Reshaping a nanobody against a Leptospira PF05258 family protein

An arginine stands out on the helical surface of this target, a PF05258 family protein from Leptospira borgpetersenii. It lies beside a hydrophobic patch and offers both a charged tip and a long, greasy stem. The binder is a 120-residue nanobody, with three variable loops (CDR1, CDR2 and CDR3) on a supporting framework.

Target sequence: MKEDLIPSKKIETSEFNVILSQMGITEDNLRERIFVHTLRNRWKEIVGPVFASHSEIDSIRSNRLRILVSHNAYKQELLFLQNRIIRESVRFVGKGIVRSIEISIGKLTTFYSPVLPETKEKKA

Starting binder: EVQLVESGGGLVQAGGSLRLSCAASGFTIDNDLMTWYRQAPGKEREWVAAIISDGSTAYADSVKGRFTISRDNSKNTVYLQMNSLKPEDTAVYYCNVYLLIGGVFVPRYWGQGTQVTVSS

Here is the predicted structure of the unmutated complex.
């Protein structure tokens, strides 16, 4: 197959930056959103069904996975599982993305997450 | 074998609609940014639309309000719904995936393209 019959496999930095600008985000923020979404989809696999129904992933900041739990008892149990969570995350997002966890108590949104991507109405 | 296959192009009159599909095989559309580009004869390639794995989208100004990108992960497919088509939209449309490899976005796989022709 001749490559001159197929679009260049290299995207210029300016083309990628146009996408970031139109989304109103940084490359780091794009990376975080992708990793968070992937871990959310696999959360039940990572922590098991009981903990998944009582916790949700909030964000990843500075290689720290921020988790929201419904009750203090789940905080203690998930802290005990930190090394497992880190190890399992490697299967889905790769090494070095999650190096520790951080757990807060709060009201979960897992059963009602009606928010669609907000490209149309989002303000900075 | 990893492939992206575009389909759904064709000839349509101005004001018409087409829906393009980009079917992925050999990988799951996950950990990625899926994009559409287009290239008209004698012109530089231009970005059209993007969708990230969380469903967030972005569009080039020239297509905003007329085109909609979407994804169906159960079919491993990304779509571009093109409404209110103009002759200026005539081009070969390509899909591309950026993968996160070692924390770096790499424009890893390209489709072969599908021709869209909009007549006056």
């Amino acid at each position: 197959m001749k490559e001159d019959l197929i679009p260049s496999k290299k995207i210029e930095t300016s083309e990628f930056n146009v996408i970031l600008s139109q989304m109103g985000i940084t490359e780091d923020n794009l990376r975080e959103r992708i990793f968070v979404h992937t871990l959310r989809n696999r959360w039940k696999e990572i922590v098991g069904p009981v903990f998944a129904s009582h916790s949700e992933i909030d964000s990843i900041r500075s290689n720290r996975l921020r988790i929201l739990v419904s009750h203090n008892a789940y905080k203690q149990e998930l802290l005990f599982l930190q090394n497992r969570i880190i190890r399992e995350s490697v299967r889905f997002v790769g090494k070095g993305i999650v190096r520790s966890i951080e757990i807060s108590i709060g009201k979960l949104t897992t059963f009602y997450s009606p928010v669609l991507p907000e490209t149309k109405e989002k303000k900075a | 074998e990893v492939q992206l296959v575009e389909s759904g192009g064709g000839l349509v009159q101005a004001g018409g609609s087409l829906r393009l599909s980009c079917a992925a095989s050999g990988f799951t559309i996950d950990n990625d940014l899926m994009t559409w580009y287009r290239q008209a004869p004698g012109k530089e390639r231009e970005w059209v639309a993007a969708i990230i794995s969380d469903g967030s989208t972005a569009y080039a100004d020239s297509v905003k309000g007329r085109f909609t990108i979407s994804r169906d992960n159960s079919k491993n497919t990304v779509y571009l719904q093109m409404n209110s088509l103009k002759p200026e939209d005539t081009a070969v449309y390509y899909c591309n995936v950026y993968l996160l490899i070692g924390g770096v976005f790499v424009p890893r796989y390209w489709g072969q393209g599908t021709q869209v022709t909009v007549s006056s």

Numbering is sequential along each chain, not by an antibody scheme, which makes that arginine R33. At the start, CDR2 meets it, CDR1 reaches target T38, CDR3 covers target F16, I34 and their neighbours, and the framework lies along the target's N-terminal stretch.

All structures and effects here are computed, by comparing predicted interfaces, and none is measured. Each variant makes changes to the template, meaning the best binder so far.

The first variant is G103A, in CDR3, where the glycine backbone hydrogen-bonds to target R31. For this variant, the interface is predicted to bind about the same, so the template stays. The pose shifts, but alanine keeps the bond, as is reasonable for a contact made by the main chain.

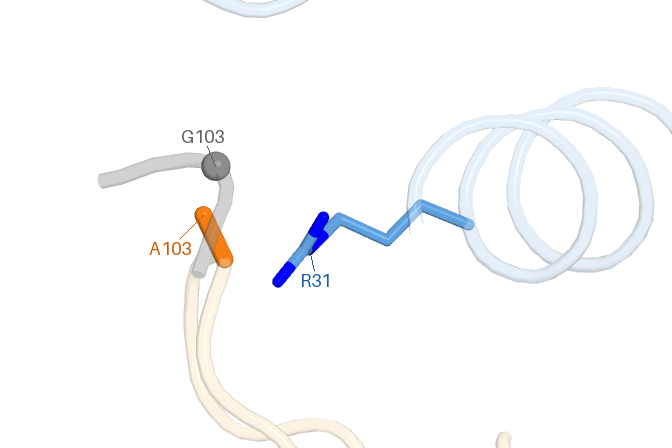
G103A beside target R31, with the old residue in gray, the new in orange and the target in blue. In every panel, a dashed line is a polar contact in that particular model; a bond that most other predictions lack is treated as absent in the text.

Next come N31V and L33I in CDR1, with Y59W in CDR2. Binder N31 hydrogen-bonds to target T38 and the backbone of target F92, L33 rests on target F16, and Y59 grazes target Q22. Put simply, the modelled binder sticks much as before, and the changes are dropped. V31 loses the hydrogen bonds, while I33 and W59 behave like their predecessors. A new contact between binder D32 and target I34 may compensate.

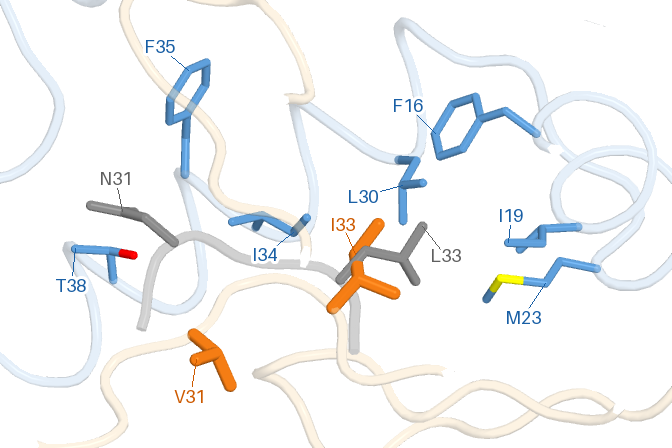
L33I and N31V among target residues including F16, I34 and T38.

S53D and Y98L alter a CDR2 serine whose backbone bonds to target H37 and a CDR3 tyrosine lying against target I11 and F16. Once they are introduced, the nanobody becomes a weaker binder in the prediction. D53 trades the backbone bond for a salt bridge to target R33, L98 reaches only target F16, and the pose moves. Either change could be responsible, and neither is kept.

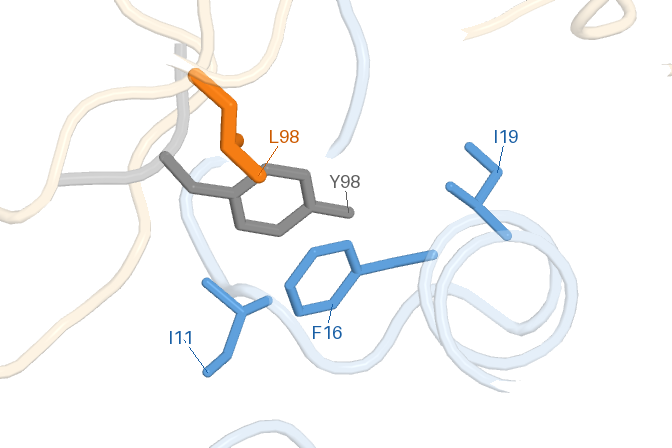
Y98L with target I11, F16 and I19.

S56L replaces a CDR2 serine that hydrogen-bonds to target R33. With this change, affinity is predicted to increase, and the variant becomes the template. In a shifted pose, leucine nestles against target M23, I25 and R33. Covering these nonpolar groups, presumably including the arginine's stem, seems worth more than a hydrogen bond for which water can compete.

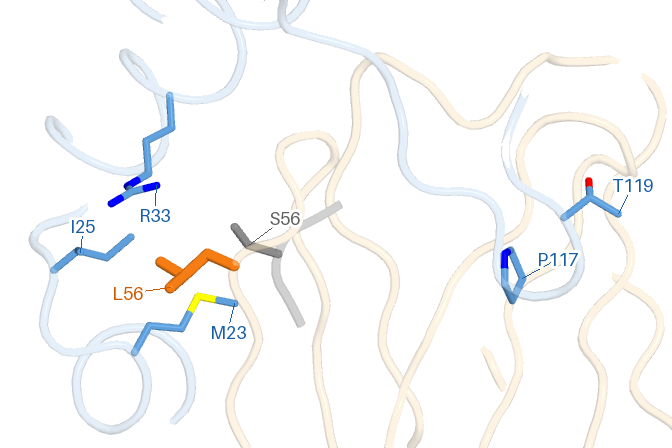
S56L with target residues including M23, I25 and R33.

D32N, S53G and V104R involve every CDR. Binder D32 brushes target I34, S53 touches target H37 and bonds to it through the backbone, and V104 has no stable partner. Given these changes, the variant is expected to surpass the template, and all three are carried forward. The new residues make little contact themselves, but binder D30 now hydrogen-bonds to target H37 and N41. The benefit may be indirect, arising from how the loops settle.

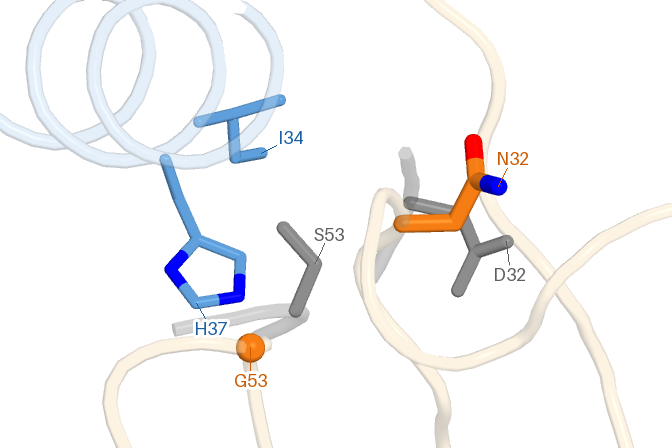
S53G and D32N near target I34 and H37.

D54G removes the CDR2 aspartate that lies against target R33 and forms a salt bridge with it. For this variant, the computed interface binds far worse. Glycine gains a backbone bond to target H37, but that evidently does not replace the charge pair, and its flexibility may also loosen the loop. D54 stays.

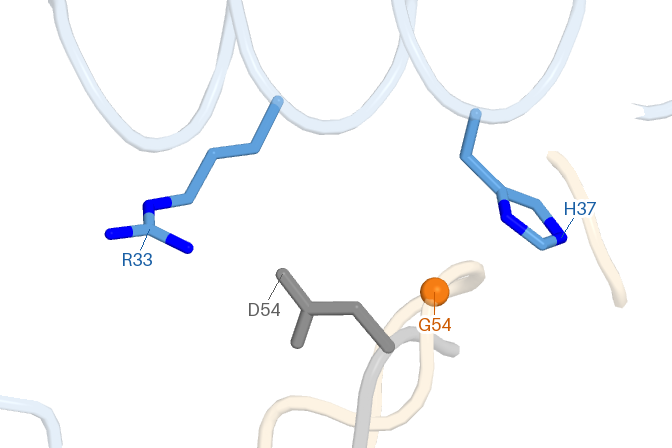
D54G with target R33 and H37.

R104G strips away the recently added CDR3 arginine, which only skims target E27. Put simply, the binder is predicted to stick about as before, and the template keeps R104. Glycine makes no lasting contact. This suggests that the earlier three-change gain owes more to D32N or S53G than to the arginine side chain.

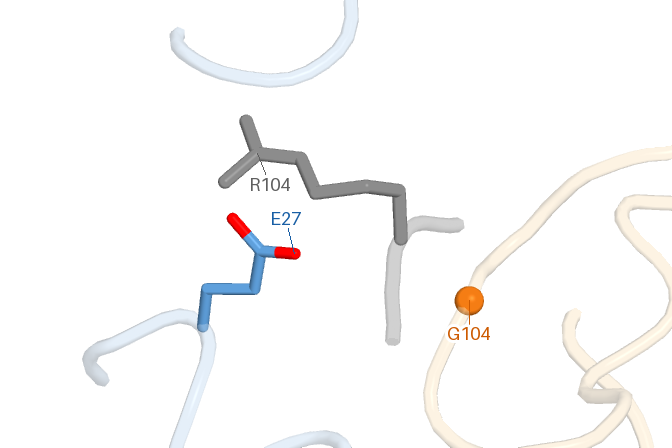
R104G near target E27.

N31E and A58G come together. In the template, binder N31 touches target T38 and hydrogen-bonds to target N41, while A58 in CDR2 sits against target Q22 and M23. Once both are introduced, the nanobody becomes a tighter binder in the model, and this is the new template. The pose shifts, and E31 keeps the asparagine's contacts while adding a salt bridge to target R42. G58 hardly reaches its neighbours. The new charge pair is a plausible explanation, though the two changes are not separated.

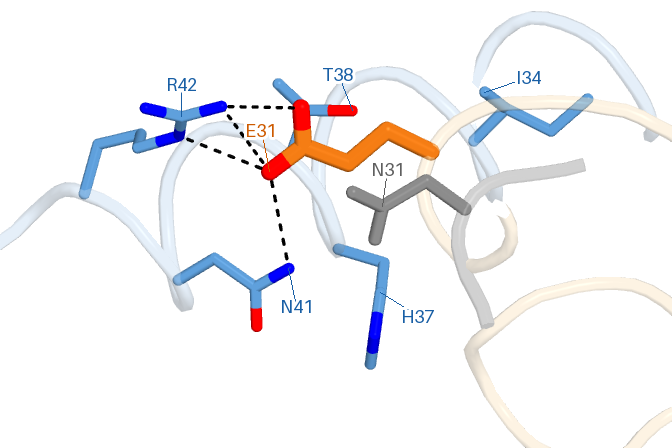
N31E with target residues including T38, N41 and R42.

G53S restores the CDR2 serine, and L100F enlarges a CDR3 leucine. The G53 backbone now bonds to target H37, and L100 fits against target R31, I34 and F35. With this pair, predicted affinity decreases sharply, so the template stands. F100 keeps the leucine's partners, and S53 even adds contacts with target R33 and I34, but binder I52 loses target I34. The larger side chains may crowd their neighbours.

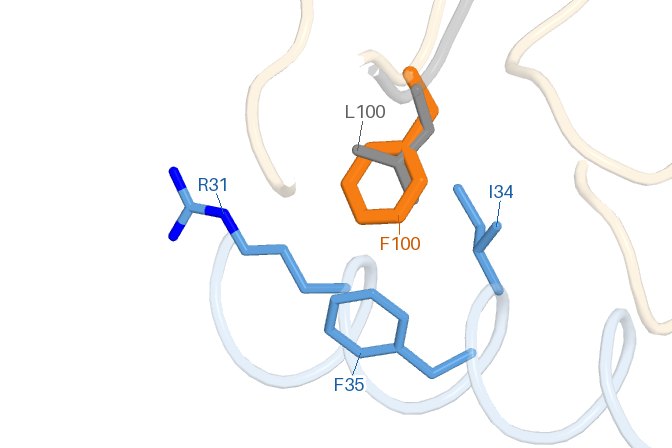
L100F, as part of the double change, with target R31, I34 and F35.

L100F is then made alone, replacing the same leucine against target R31, I34 and F35. Given this change, the variant is expected to fall short of the template, though by less than the pair. Here the ring loses target I34, but it keeps that contact in the pair, so awkward shape is a likelier common cause. The comparison also implies that serine at position 53 carries its own cost, at least alongside F100.

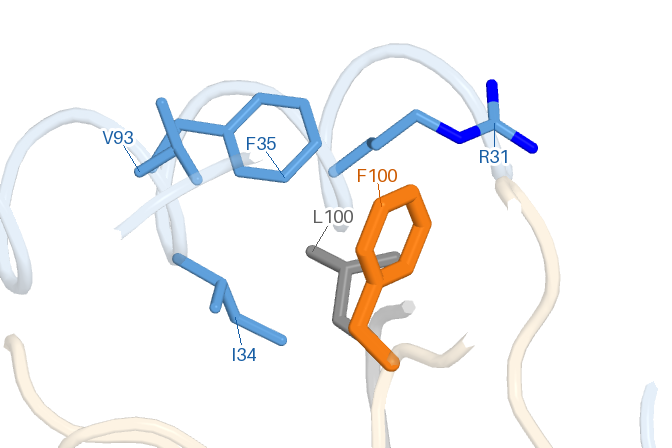
L100F alone, with target R31, I34, F35 and V93.

A50V and G55V in CDR2 are combined with Y98L. Binder A50 touches target M23, G55 has no regular partner, and Y98 now spans target I11, F16 and I19. For this variant, the interface is predicted to bind far worse, and it is set aside. In an altered pose, V55 meets target R33 and H37, V50 merely brushes target I19, and L98 retains only target F16. Leucine again covers less than tyrosine, although the valines may share the blame.

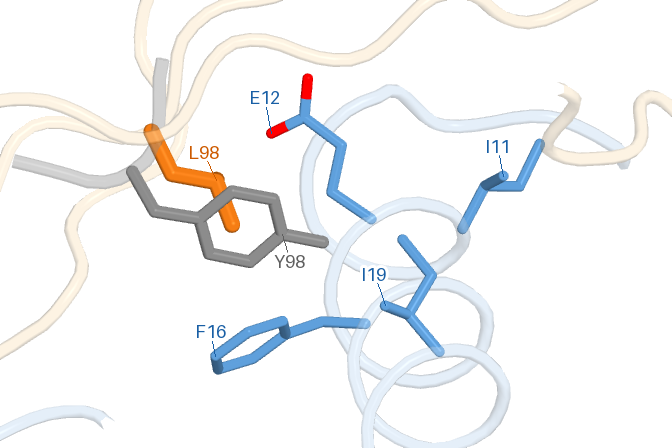
Y98L with target I11, E12, F16 and I19.

L100Y and F105Y put tyrosines into CDR3. Binder L100 contacts target R31, I34 and F35, while F105 lies among target F16, E27, L30, R31 and I34. Put simply, the pair makes the modelled binder stick much less tightly, and is discarded. Y105 keeps the same neighbours, Y100 loses target I34, and the pose shifts. Extra bulk at 100 and the cost of burying hydroxyl groups are both possible reasons.

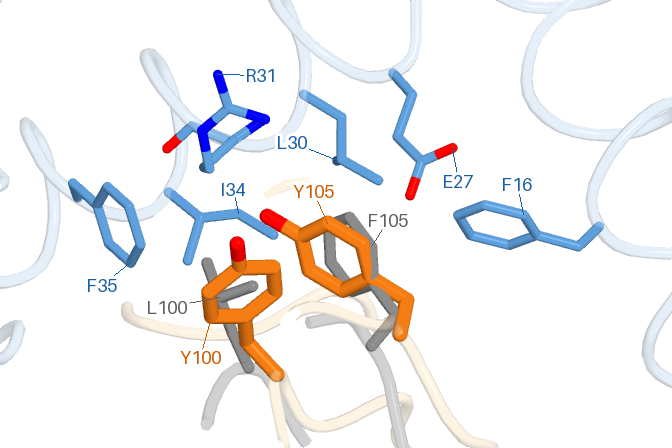
F105Y and L100Y with target F16, E27, L30, R31, I34 and F35.

E31F and L56I replace the glutamate that engages target T38, N41 and R42 and the leucine that covers target M23, I25 and R33. Once they are introduced, the nanobody is predicted to become a far weaker binder, so neither is adopted. I56 preserves the leucine's contacts, whereas F31 touches only target H37, and binder D30 loses its bonds to target H37 and N41. That points toward a disrupted polar network in CDR1, without clearing isoleucine.

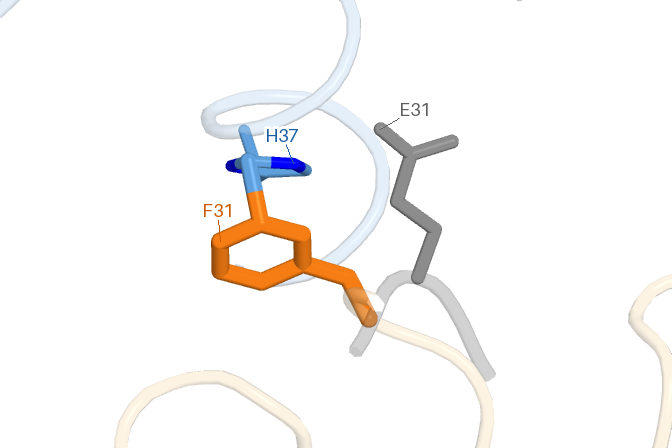
E31F beside target H37, with the old binder laid onto the new pose.

E31Y, A50Y and Y98I follow. Binder E31 meets target T38, N41 and R42, A50 meets target M23, and Y98 meets target I11, F16 and I19. With these changes, computed affinity decreases steeply, leaving the template in place. The pose moves, and although Y50 still reaches target M23, Y31 keeps only target T38 and I98 only target F16. Lost polar bonds and thinner hydrophobic packing may both contribute.

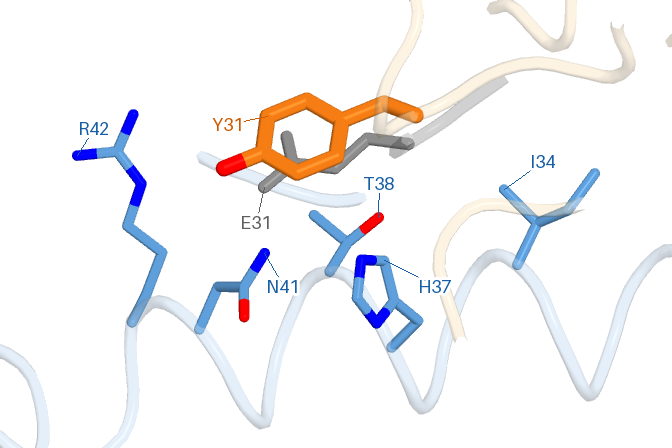
E31Y with target I34, H37, T38, N41 and R42.

G26R and D30P in CDR1 accompany G103F. Binder G26 has no settled contact, D30 hydrogen-bonds to target H37 and N41, and the G103 backbone bonds to target R31. Given these changes, the variant is expected to fall short of the template and is not kept. R26 finds no partner, and F103 keeps the bond while leaning on target R31. Proline loses the aspartate's contacts, and neighbouring binder E31 lets go of target N41 and R42, so CDR1 is the likeliest source of the loss.

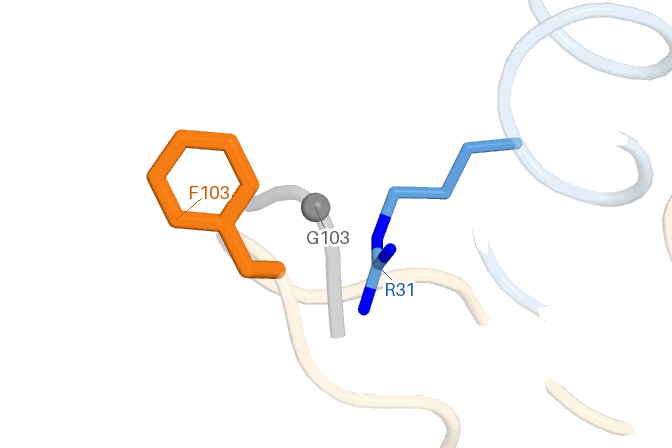
G103F beside target R31, with the old binder superimposed on the new pose.

E31D shortens the acid that contacts target T38, N41 and R42, while G103E adds an acid where the backbone bonds to target R31. For this variant, the modelled interface binds worse, and the template is unchanged. In a shifted pose, D31 hydrogen-bonds to target T38 but misses the other partners, and E103 forms only the existing backbone bond. Reach probably matters as well as charge at position 31, though E103 could also contribute.

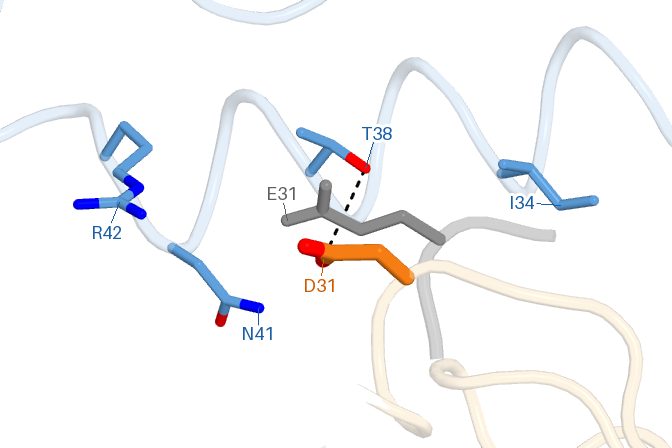
E31D with target I34, T38, N41 and R42.

G58L and Y59F change adjacent CDR2 residues. The glycine lightly touches target Q22 and M23, and the tyrosine just reaches target Q22. Put simply, the pair is predicted to make the binder stick less tightly, and is dropped. L58 settles on target M23 and F59 has no steady partner. The pose shifts, with binder L33 leaving target M23 and binder Y37 leaving target I11, so the leucine may gain its contact at the expense of others.

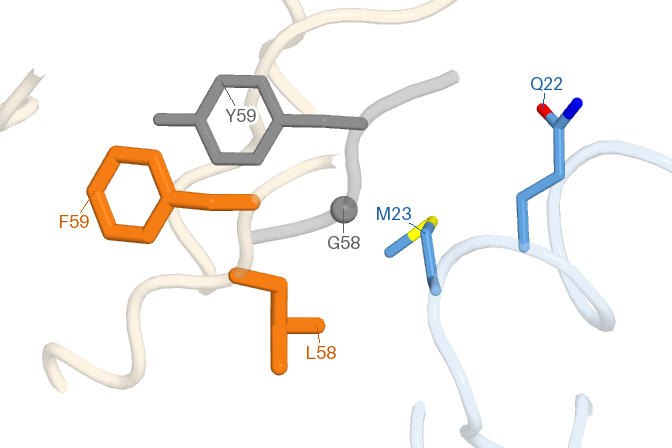
G58L and Y59F near target Q22 and M23.

The best design overall is therefore the template carrying N31E, D32N, S53G, S56L, A58G and V104R. It is predicted to bind far better than the starting nanobody, and its interface is modelled with confidence.

Final binder: EVQLVESGGGLVQAGGSLRLSCAASGFTIDENLMTWYRQAPGKEREWVAAIIGDGLTGYADSVKGRFTISRDNSKNTVYLQMNSLKPEDTAVYYCNVYLLIGGRFVPRYWGQGTQVTVSS

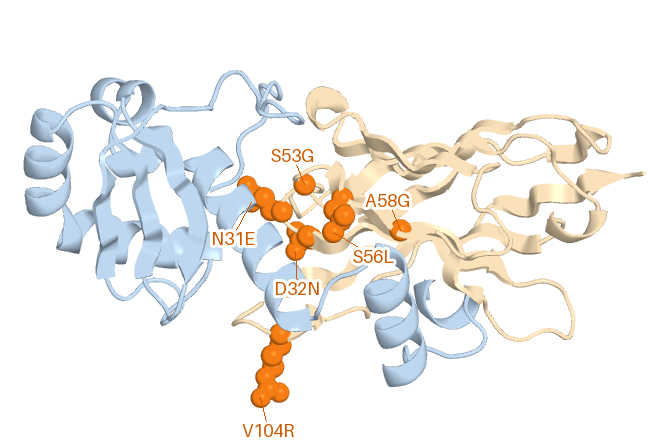
The final complex, with the target in pale blue, the binder in pale orange and side chains that differ from the start as orange spheres.

Against this target, the predictions favor hydrophobic packing bordered by well-placed acids. Around target R33, they favor binder D54 for the salt bridge and L56 to cover the arginine together with target M23 and I25. Each is supported by a single-change variant. At the polar patch of target H37, T38, N41 and R42, they favor binder D30 and the longer E31, with a compact G53 nearby, although that evidence comes from combined changes.

In CDR3, the preferred set is aromatic Y98 over target I11, F16 and I19, medium-sized L100 against target R31, I34 and F35, and nonpolar F105 beside it. Binder I52 and framework residues Y37, R45, W47, Y94 and W110 extend the interface, but no variant tests them. Binder position 104 appears tolerant, and position 103 bonds through its backbone with every side chain tried.

The predictions argue most directly against removing the acid at binder position 54 or putting a ring at 100. Less directly, they disfavor an aromatic or a shorter acid at 31, proline at 30, a smaller aliphatic residue at 98, and added bulk at 50, 53 or 58. A new contact appears useful only when it outweighs whatever it displaces.